# Exploring a minibinder's interface with NusB

The target is the transcription antitermination protein NusB from Actinomycetota: MGVGRRRARRDALFILYQMDLMRVDAESGLLRAERSGVLVDEYTRRLVRGAWECRDKLDAALQKHLRGWALDRLAPLERNILRMAAFELRENSDVPTSVALDEAVGLAKRYCSNEAGALVNGVLAALAAERVTEHNRDATGTEQGVDEPSAE

The starting design is a 68-residue minibinder: SEEEYRKRVVKAAKKFLKRFEKFRKENPEKVSEEAIRLAEKLKSLLENGGDAEDMADLVILIRKALSV

The predicted pose of the binder on its target:
């Protein structure tokens, strides 16, 4: 019986945040969390590792929807909420879009501000809309084919 | 009880903010704008009767901001 995914997201955010502040990789961040007594859930590990591994791709996708804001000029907590949610939307298909959005907005409101919540909502809604458009253009379906070789 | 837990969290958060403000005054170069913003959020929660778990989380986030 692990922690619920809401708690796992909160833990992942705090690890990603610390990684960002310290400029260290996912394995260092996860190790640090474990040494501090955090019971690191498997979903937390997936979020931290996934957001780190895909960071260039995620940052590029997010940057398109920030409308004149540089991602690296956002508060570290805000940009890491966006990175984690972008990973759930783009690379972790077992999370419904509405859930990923609602959870990210909640984290922004809880730890940042209502203005941060509005920013997160706008950026992620645009990212989700872009994903649907890309899916509709592909005759072969979703982006799932990125990781799977086409048999035919 | 839940009420006793909340009282302990509120007391700890207030104590933490006092130590934070002293540390900030004595070491302004070691306190980022991020840490200040998070501390103001914690202060707002204390003033408005916010959720105790959010207060505890903000203390954690502020400590992380200070350790770098």
């Amino acid at each position: 019986m692990g922690v619920g995914r809401r708690r796992a997201r909160r833990d992942a955010l705090f690890i990603l945040y610390q990684m960002d502040l310290m400029r260290v990789d996912a394995e260092s961040g996860l190790l640090r969390a474990e040494r501090s007594g955090v019971l690191v859930d498997e979903y937390t590990r997936r979020l931290v590792r996934g957001a780190w591994e895909c960071r260039d791709k995620l940052d590029a996708a997010l940057q398109k929807h920030l409308r004149g804001w540089a991602l690296d000029r956002l508060a570290p907590l805000e940009r890491n909420i966006l990175r984690m949610a972008a990973f759930e939307l783009r690379e972790n298909s077992d999370v419904p879009t509405s859930v990923a959005l609602d959870e990210a907005v909640g984290l922004a409101k809880r730890y940042c501000s209502n203005e941060a919540g509005a920013l997160v909502n706008g950026v992620l809604a645009a990212l989700a809309a872009e994903r649907v458009t890309e899916h509709n253009r592909d005759a072969t379906g979703t982006e799932q084919g990125v990781d799977e070789p086409s048999a035919e | 009880s839940e009420e006793e837990y909340r009282k302990r969290v509120v007391k700890a958060a207030k104590k933490f903010l006092k130590r934070f403000e002293k540390f900030r005054k004595e070491n302004p170069e070691k306190v980022s704008e991020e840490a200040i913003r998070l501390a103001e959020k914690l202060k707002s929660l204390l003033e408005n009767g916010g959720d105790a778990e959010d207060m505890a989380d903000l203390v954690i986030l502020i400590r992380k901001a200070l350790s770098v």

The site on NusB is mostly helical. It presents aromatic F14, Y17 and Y111, nonpolar L21, M22, A75, P76, L77 and C112, polar Q18, basic R10, K109 and R110, and acidic E78. The binder faces it mainly with helices 2 and 3.

Every structure and binding outcome here comes from computation rather than experiment. Each trial mutates the parent sequence, meaning the best binder so far, and is compared with it.

## E34R

Binder E34, in helix 2, hydrogen-bonds to target Y17 and rests against Y17 and P76. Predicted binding by the E34R variant falls far behind the parent's. No reliable pose emerges, perhaps because arginine cannot accept a hydrogen bond from the tyrosine hydroxyl as glutamate can.

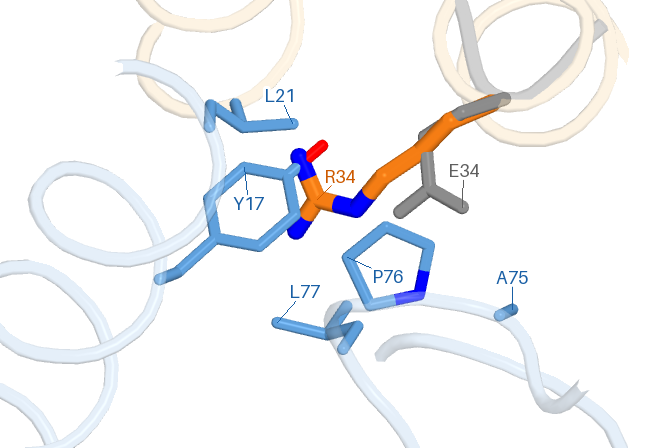
E34R overlaid on the parent's pose near target Y17 and P76, with the old side chain gray, the new one orange and target residues blue. Throughout, dashed lines are the polar contacts of just the one model drawn; the description keeps to bonds found in a majority of the models.

## D54Q

In helix 3, binder D54 forms a salt bridge with target R110. D54Q is probably a much worse binder, by the prediction. The pose shifts and Q54 finds no lasting partner, suggesting that the link to R110 helps position the binder.

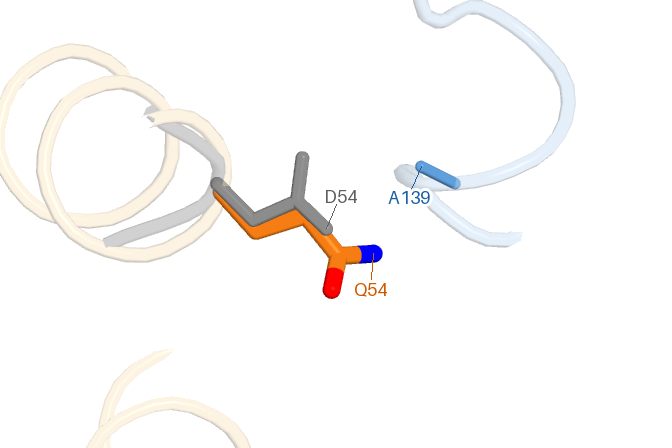
D54Q near target A139, with the old binder overlaid on the new pose.

## E34P + L38V + D57N + V68E

Besides E34, this changes binder L38, which grazes target Y17, L77 and Y111; D57, which bonds to target R10, R110 and Y111; and loop residue V68, which lies against target L21 and M22. Given these mutations, the model expects greatly diminished binding. It cannot place the binder with confidence. A helix-disrupting proline, lost charges and an acid facing nonpolar residues are all plausible causes, but cannot be separated.

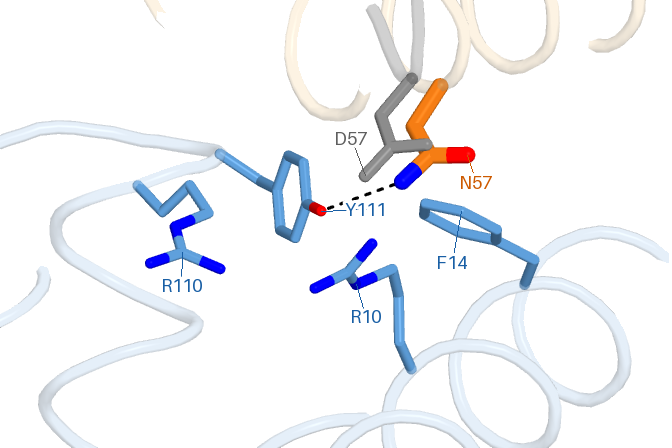
D57N with target R10, F14, R110 and Y111.

## D57A

Binder D57, in helix 3, forms salt bridges with target R10 and R110, hydrogen-bonds to Y111, and leans on F14 and Y111. Modelled binding by D57A trails the parent's badly. The pose becomes uncertain, likely because a methyl group can make none of those polar bonds.

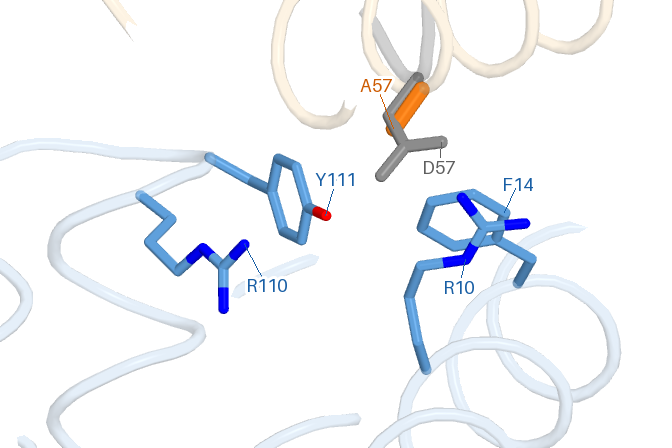
D57A with target R10, F14, R110 and Y111.

## L61W

Binder L61, also in helix 3, nestles among target F14, Y17, L77 and Y111. The prediction marks L61W as a far poorer binder. No dependable complex forms in the model. Tryptophan is hydrophobic too, but its rigid double ring is probably too large for this pocket.

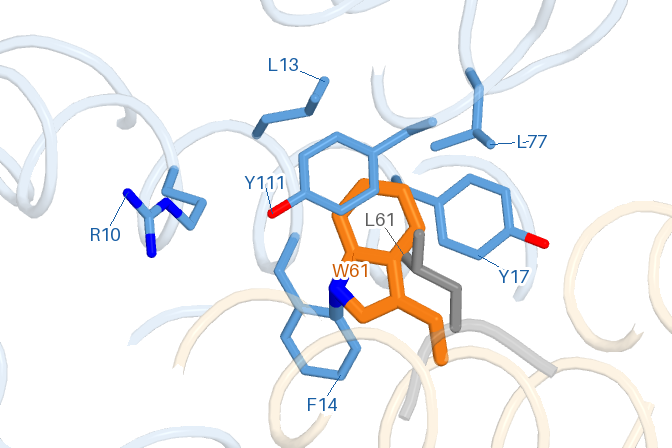
L61W with target F14, Y17, L77 and Y111.

## E34L + L38V + L61I + K64W

Alongside E34, L38 and L61, this alters binder K64 in helix 3, which lies across target F14, Y17 and Q18 and hydrogen-bonds to Q18. The model expects binding to drop sharply. With no trustworthy pose, no single mutation can be blamed, though the set both removes polar bonds and reshapes the nonpolar contact surface.

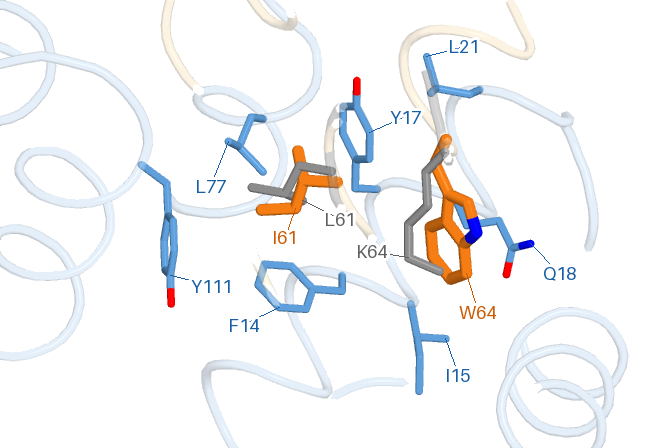
K64W and L61I with target F14, Y17, Q18, L77 and Y111.

## K41E

From helix 2, binder K41 hydrogen-bonds to the backbone of target K109. Computed binding by K41E lags far behind the parent's. The binder's placement is unresolved. Lysine can donate a hydrogen bond to a backbone carbonyl and glutamate cannot, which may explain the loss.

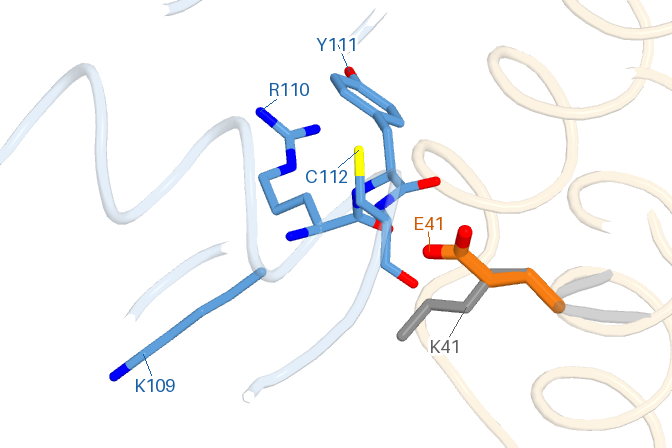
K41E overlaid on the parent's pose near target K109, R110, Y111 and C112.

## L58F + L61I + A65L + V68A

Binder L58 touches target Y111, L61 fills the pocket beside it, A65 skims target Y17 and L21, and V68 meets target L21 and M22. This variant is predicted to be a much weaker binder. It yields no convincing pose. All four replacements are nonpolar, so shape seems to matter as well as hydrophobicity, though the culprit is unknown.

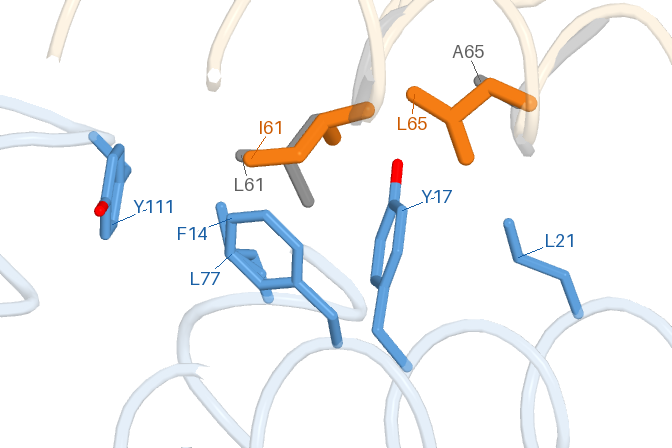
L61I and A65L overlaid on the parent's pose near target F14, Y17, L21, L77 and Y111.

## R37M

Binder R37, in helix 2, only brushes target A75. Given R37M, the model expects diminished binding. M37 makes no persistent contact, and so small a change in contacts does not explain the decline.

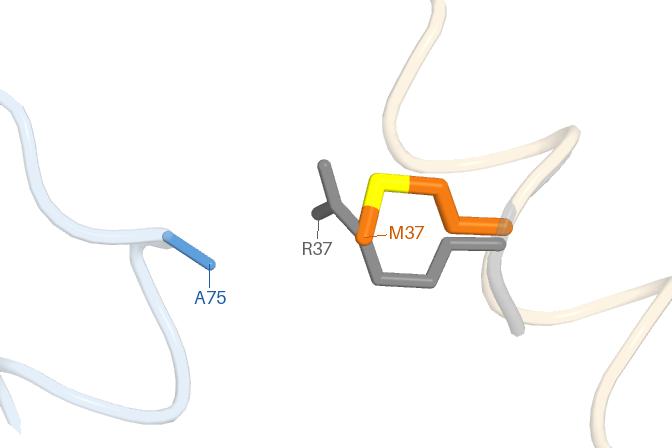
R37M beside target A75.

## L38W

Binder L38, in helix 2, sits just within reach of target Y17, L77 and Y111. Predicted binding by L38W falls well short of the parent's, a large loss. W38 presses on Y17 and L77 and hydrogen-bonds to the Y111 backbone, while binder S67 gains a bond to target Q18. However, binder E34 leaves target P76, and K41 loses its bond to target K109. The indole seems to win contacts by displacing its neighbours.

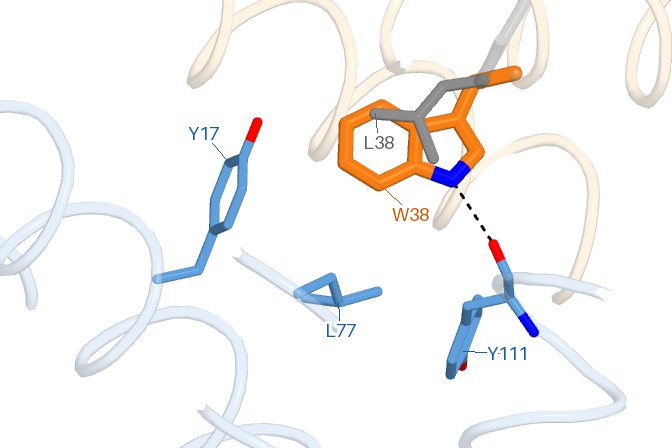
L38W with target Y17, L77 and Y111.

## S67F

Binder S67, late in helix 3, has only a glancing contact with target Q18. S67F is probably a far worse binder, according to the model. No credible pose is found. A phenyl ring may crowd this edge, but the contacts offer no clear explanation.

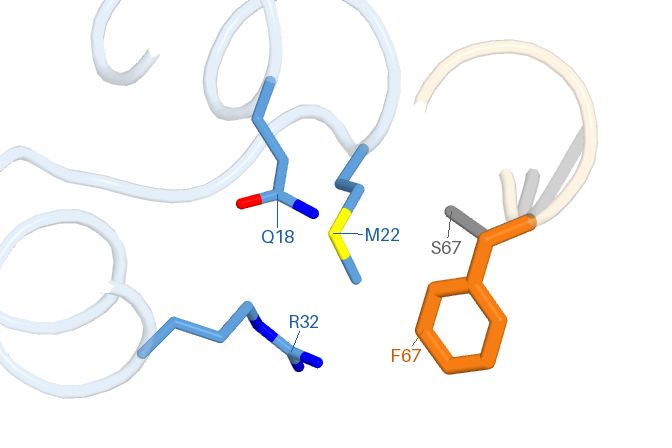
S67F overlaid on the parent's pose near target Q18, M22 and R32.

## E34K

Binder E34 bonds to target Y17 and lies against P76. With lysine here, the model expects greatly reduced binding. As with arginine, the pose is uncertain, consistent with a need for a hydrogen-bond acceptor or negative charge.

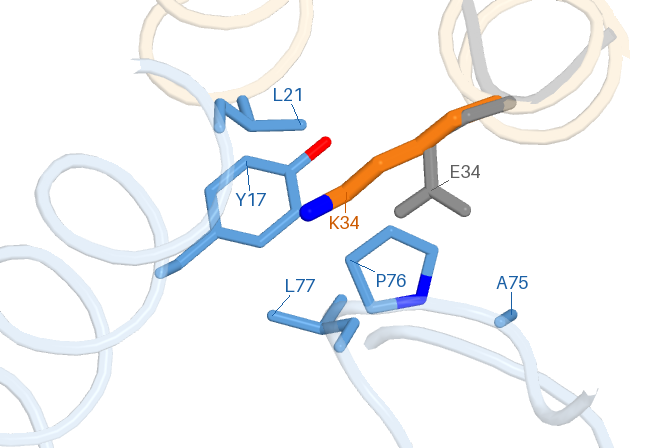
E34K overlaid on the parent's pose near target Y17, P76 and L77.

## L38H

Binder L38 lightly touches target Y17, L77 and Y111. Modelled binding by L38H trails the parent's. H38 hydrogen-bonds to Y17 and rests on it, and binder R37 gains a salt bridge with target E78. Burying a polar ring among largely nonpolar residues may cost more than these bonds repay.

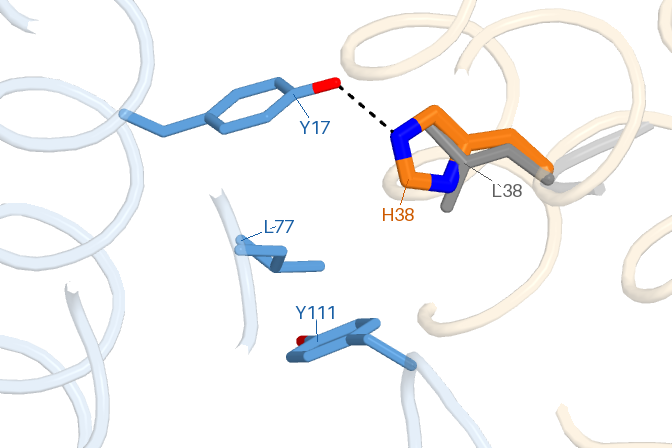
L38H with target Y17, L77 and Y111.

## L38I

The same leucine, at the fringe of target Y17, L77 and Y111, now becomes its isomer. The prediction marks L38I as a better binder. I38 merely grazes Y17, so added contact does not explain the gain; it may subtly improve the fit while staying nonpolar. L38I is carried into the parent sequence.

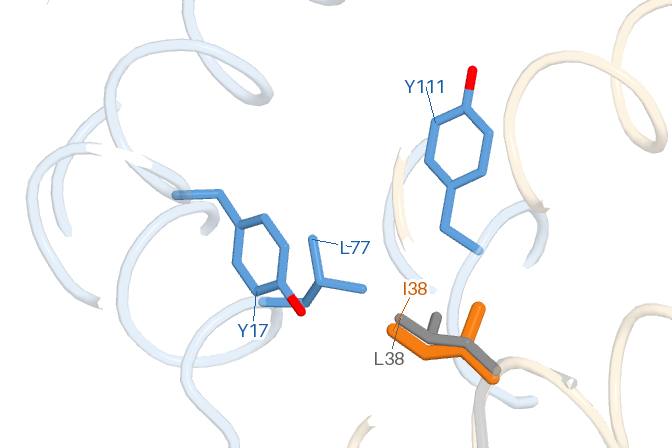
L38I with target Y17, L77 and Y111.

## E34I

In this parent, binder E34 hydrogen-bonds to both target Y17 and the L77 backbone, and touches P76. Given E34I, the model expects much weaker binding. It settles on no reliable pose. Since a neutral replacement fares like the positive ones, losing glutamate's carboxylate is the likely common cause.

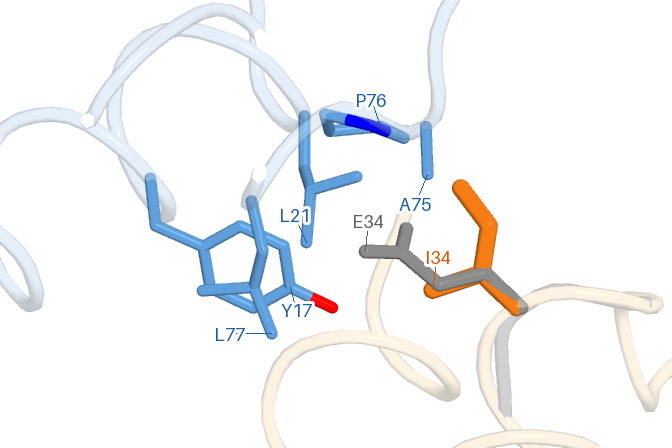
E34I overlaid on the parent's pose near target Y17, P76 and L77.

## K64I

Binder K64 stretches over target F14, Y17 and Q18, hydrogen-bonding to Q18. Predicted binding by K64I surpasses the parent's. I64 gives up that bond but sits against Y17 and Q18, while binder K41 gains contact with target Y111 and C112. A compact nonpolar group may suit this aromatic surface better than a flexible, charged one. K64I joins L38I in the parent sequence.

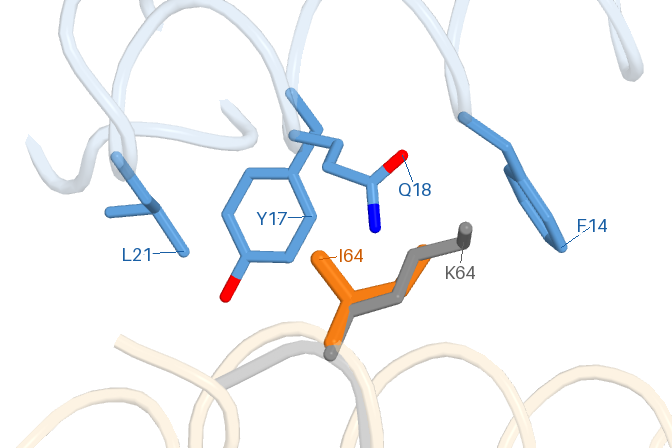
K64I with target F14, Y17, Q18 and L21.

## D57M

Binder D57 now forms a salt bridge with target R10, hydrogen-bonds to Y111, and touches F14 and Y111. D57M is computed to be a far poorer binder. M57 lies against all three residues but makes neither polar bond. Binder E53 picks up a salt bridge with R10, and K41 loses contact with Y111. Together with D57A, this suggests that nonpolar contact cannot replace the carboxylate.

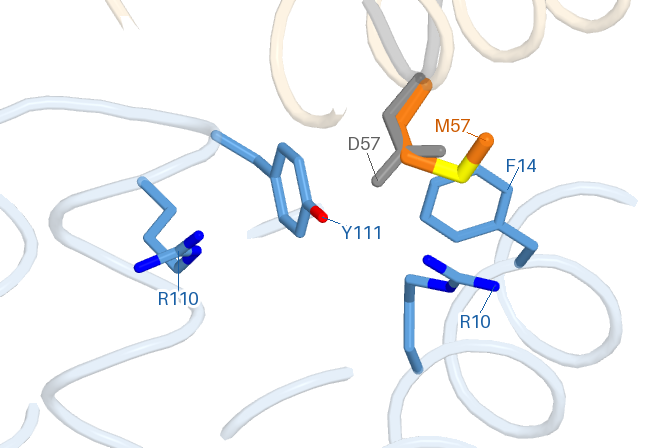
D57M with target R10, F14, R110 and Y111.

## I38F + G49N + D54T + I60E

Binder I38 skims target Y17 and L77, loop residue G49 has no regular partner, D54 pairs with target R110, and I60 in helix 3 rests on target F14. Given these mutations, the model expects improved binding.

F38 packs against Y17 and L77, plausibly filling space without the polar ring nitrogen of histidine or tryptophan. N49 stays clear of the target. T54 touches and hydrogen-bonds to R110, while binder D51 takes over the salt bridge, which may be why losing D54 is tolerated here. E60 retains contact with F14 and adds a salt bridge to target R10. Binder K41 loses contact with target C112. No mutation can be credited alone, and all four are carried forward.

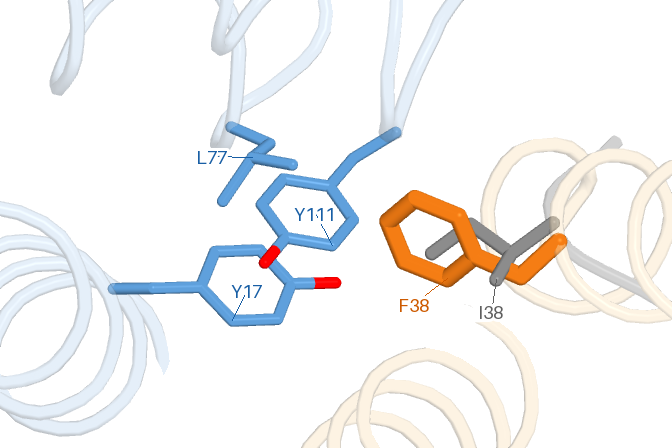
I38F with target Y17, L77 and Y111.

## What NusB wants from a binder

The best design overall carries L38F + G49N + D54T + I60E + K64I relative to the start. Its predicted binding is far better than the starting design's, and its interface is modelled with confidence.

Its sequence is: SEEEYRKRVVKAAKKFLKRFEKFRKENPEKVSEEAIRFAEKLKSLLENNGDAETMADLVELIRIALSV

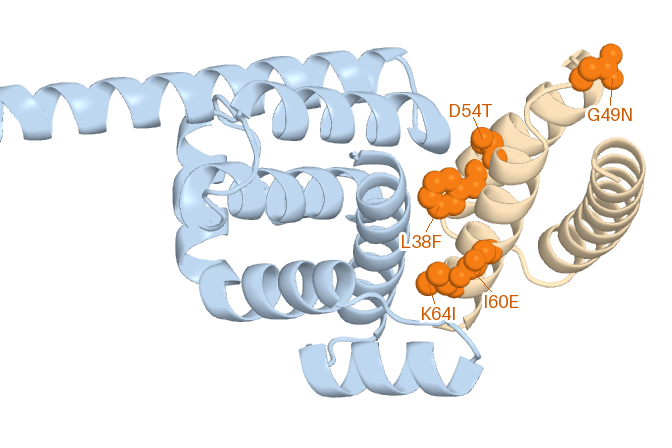
The whole final complex, with the target pale blue, the binder pale orange and side chains that differ from the start as orange spheres.

The predictions favor a closely fitted nonpolar centre. Binder L61 sits among target F14, Y17, L77 and Y111, flanked by L58 on Y111, an isoleucine at 64, and V68 on target L21 and M22. Position 38 does best with a pure hydrocarbon: isoleucine or, in the final combination, phenylalanine.

Around that centre, they favor specific polar partners. Binder E34 bonds to target Y17 and the L77 backbone, K41 to the target K109 backbone, and D57 to target R10 and Y111. The target's arginines appear to want acids nearby: binder E60 joins D57 at R10, while D51 and T54 engage R110.

The predictions disfavor replacing the acids at binder positions 34 and 57, reversing the charge at 41, or leaving target R110 without a partner. They also argue against tryptophan at 38 or 61, histidine at 38, methionine at 37 and phenylalanine at 67. On this surface, a new contact seems to pay only when it preserves the fit and the key polar bonds around it.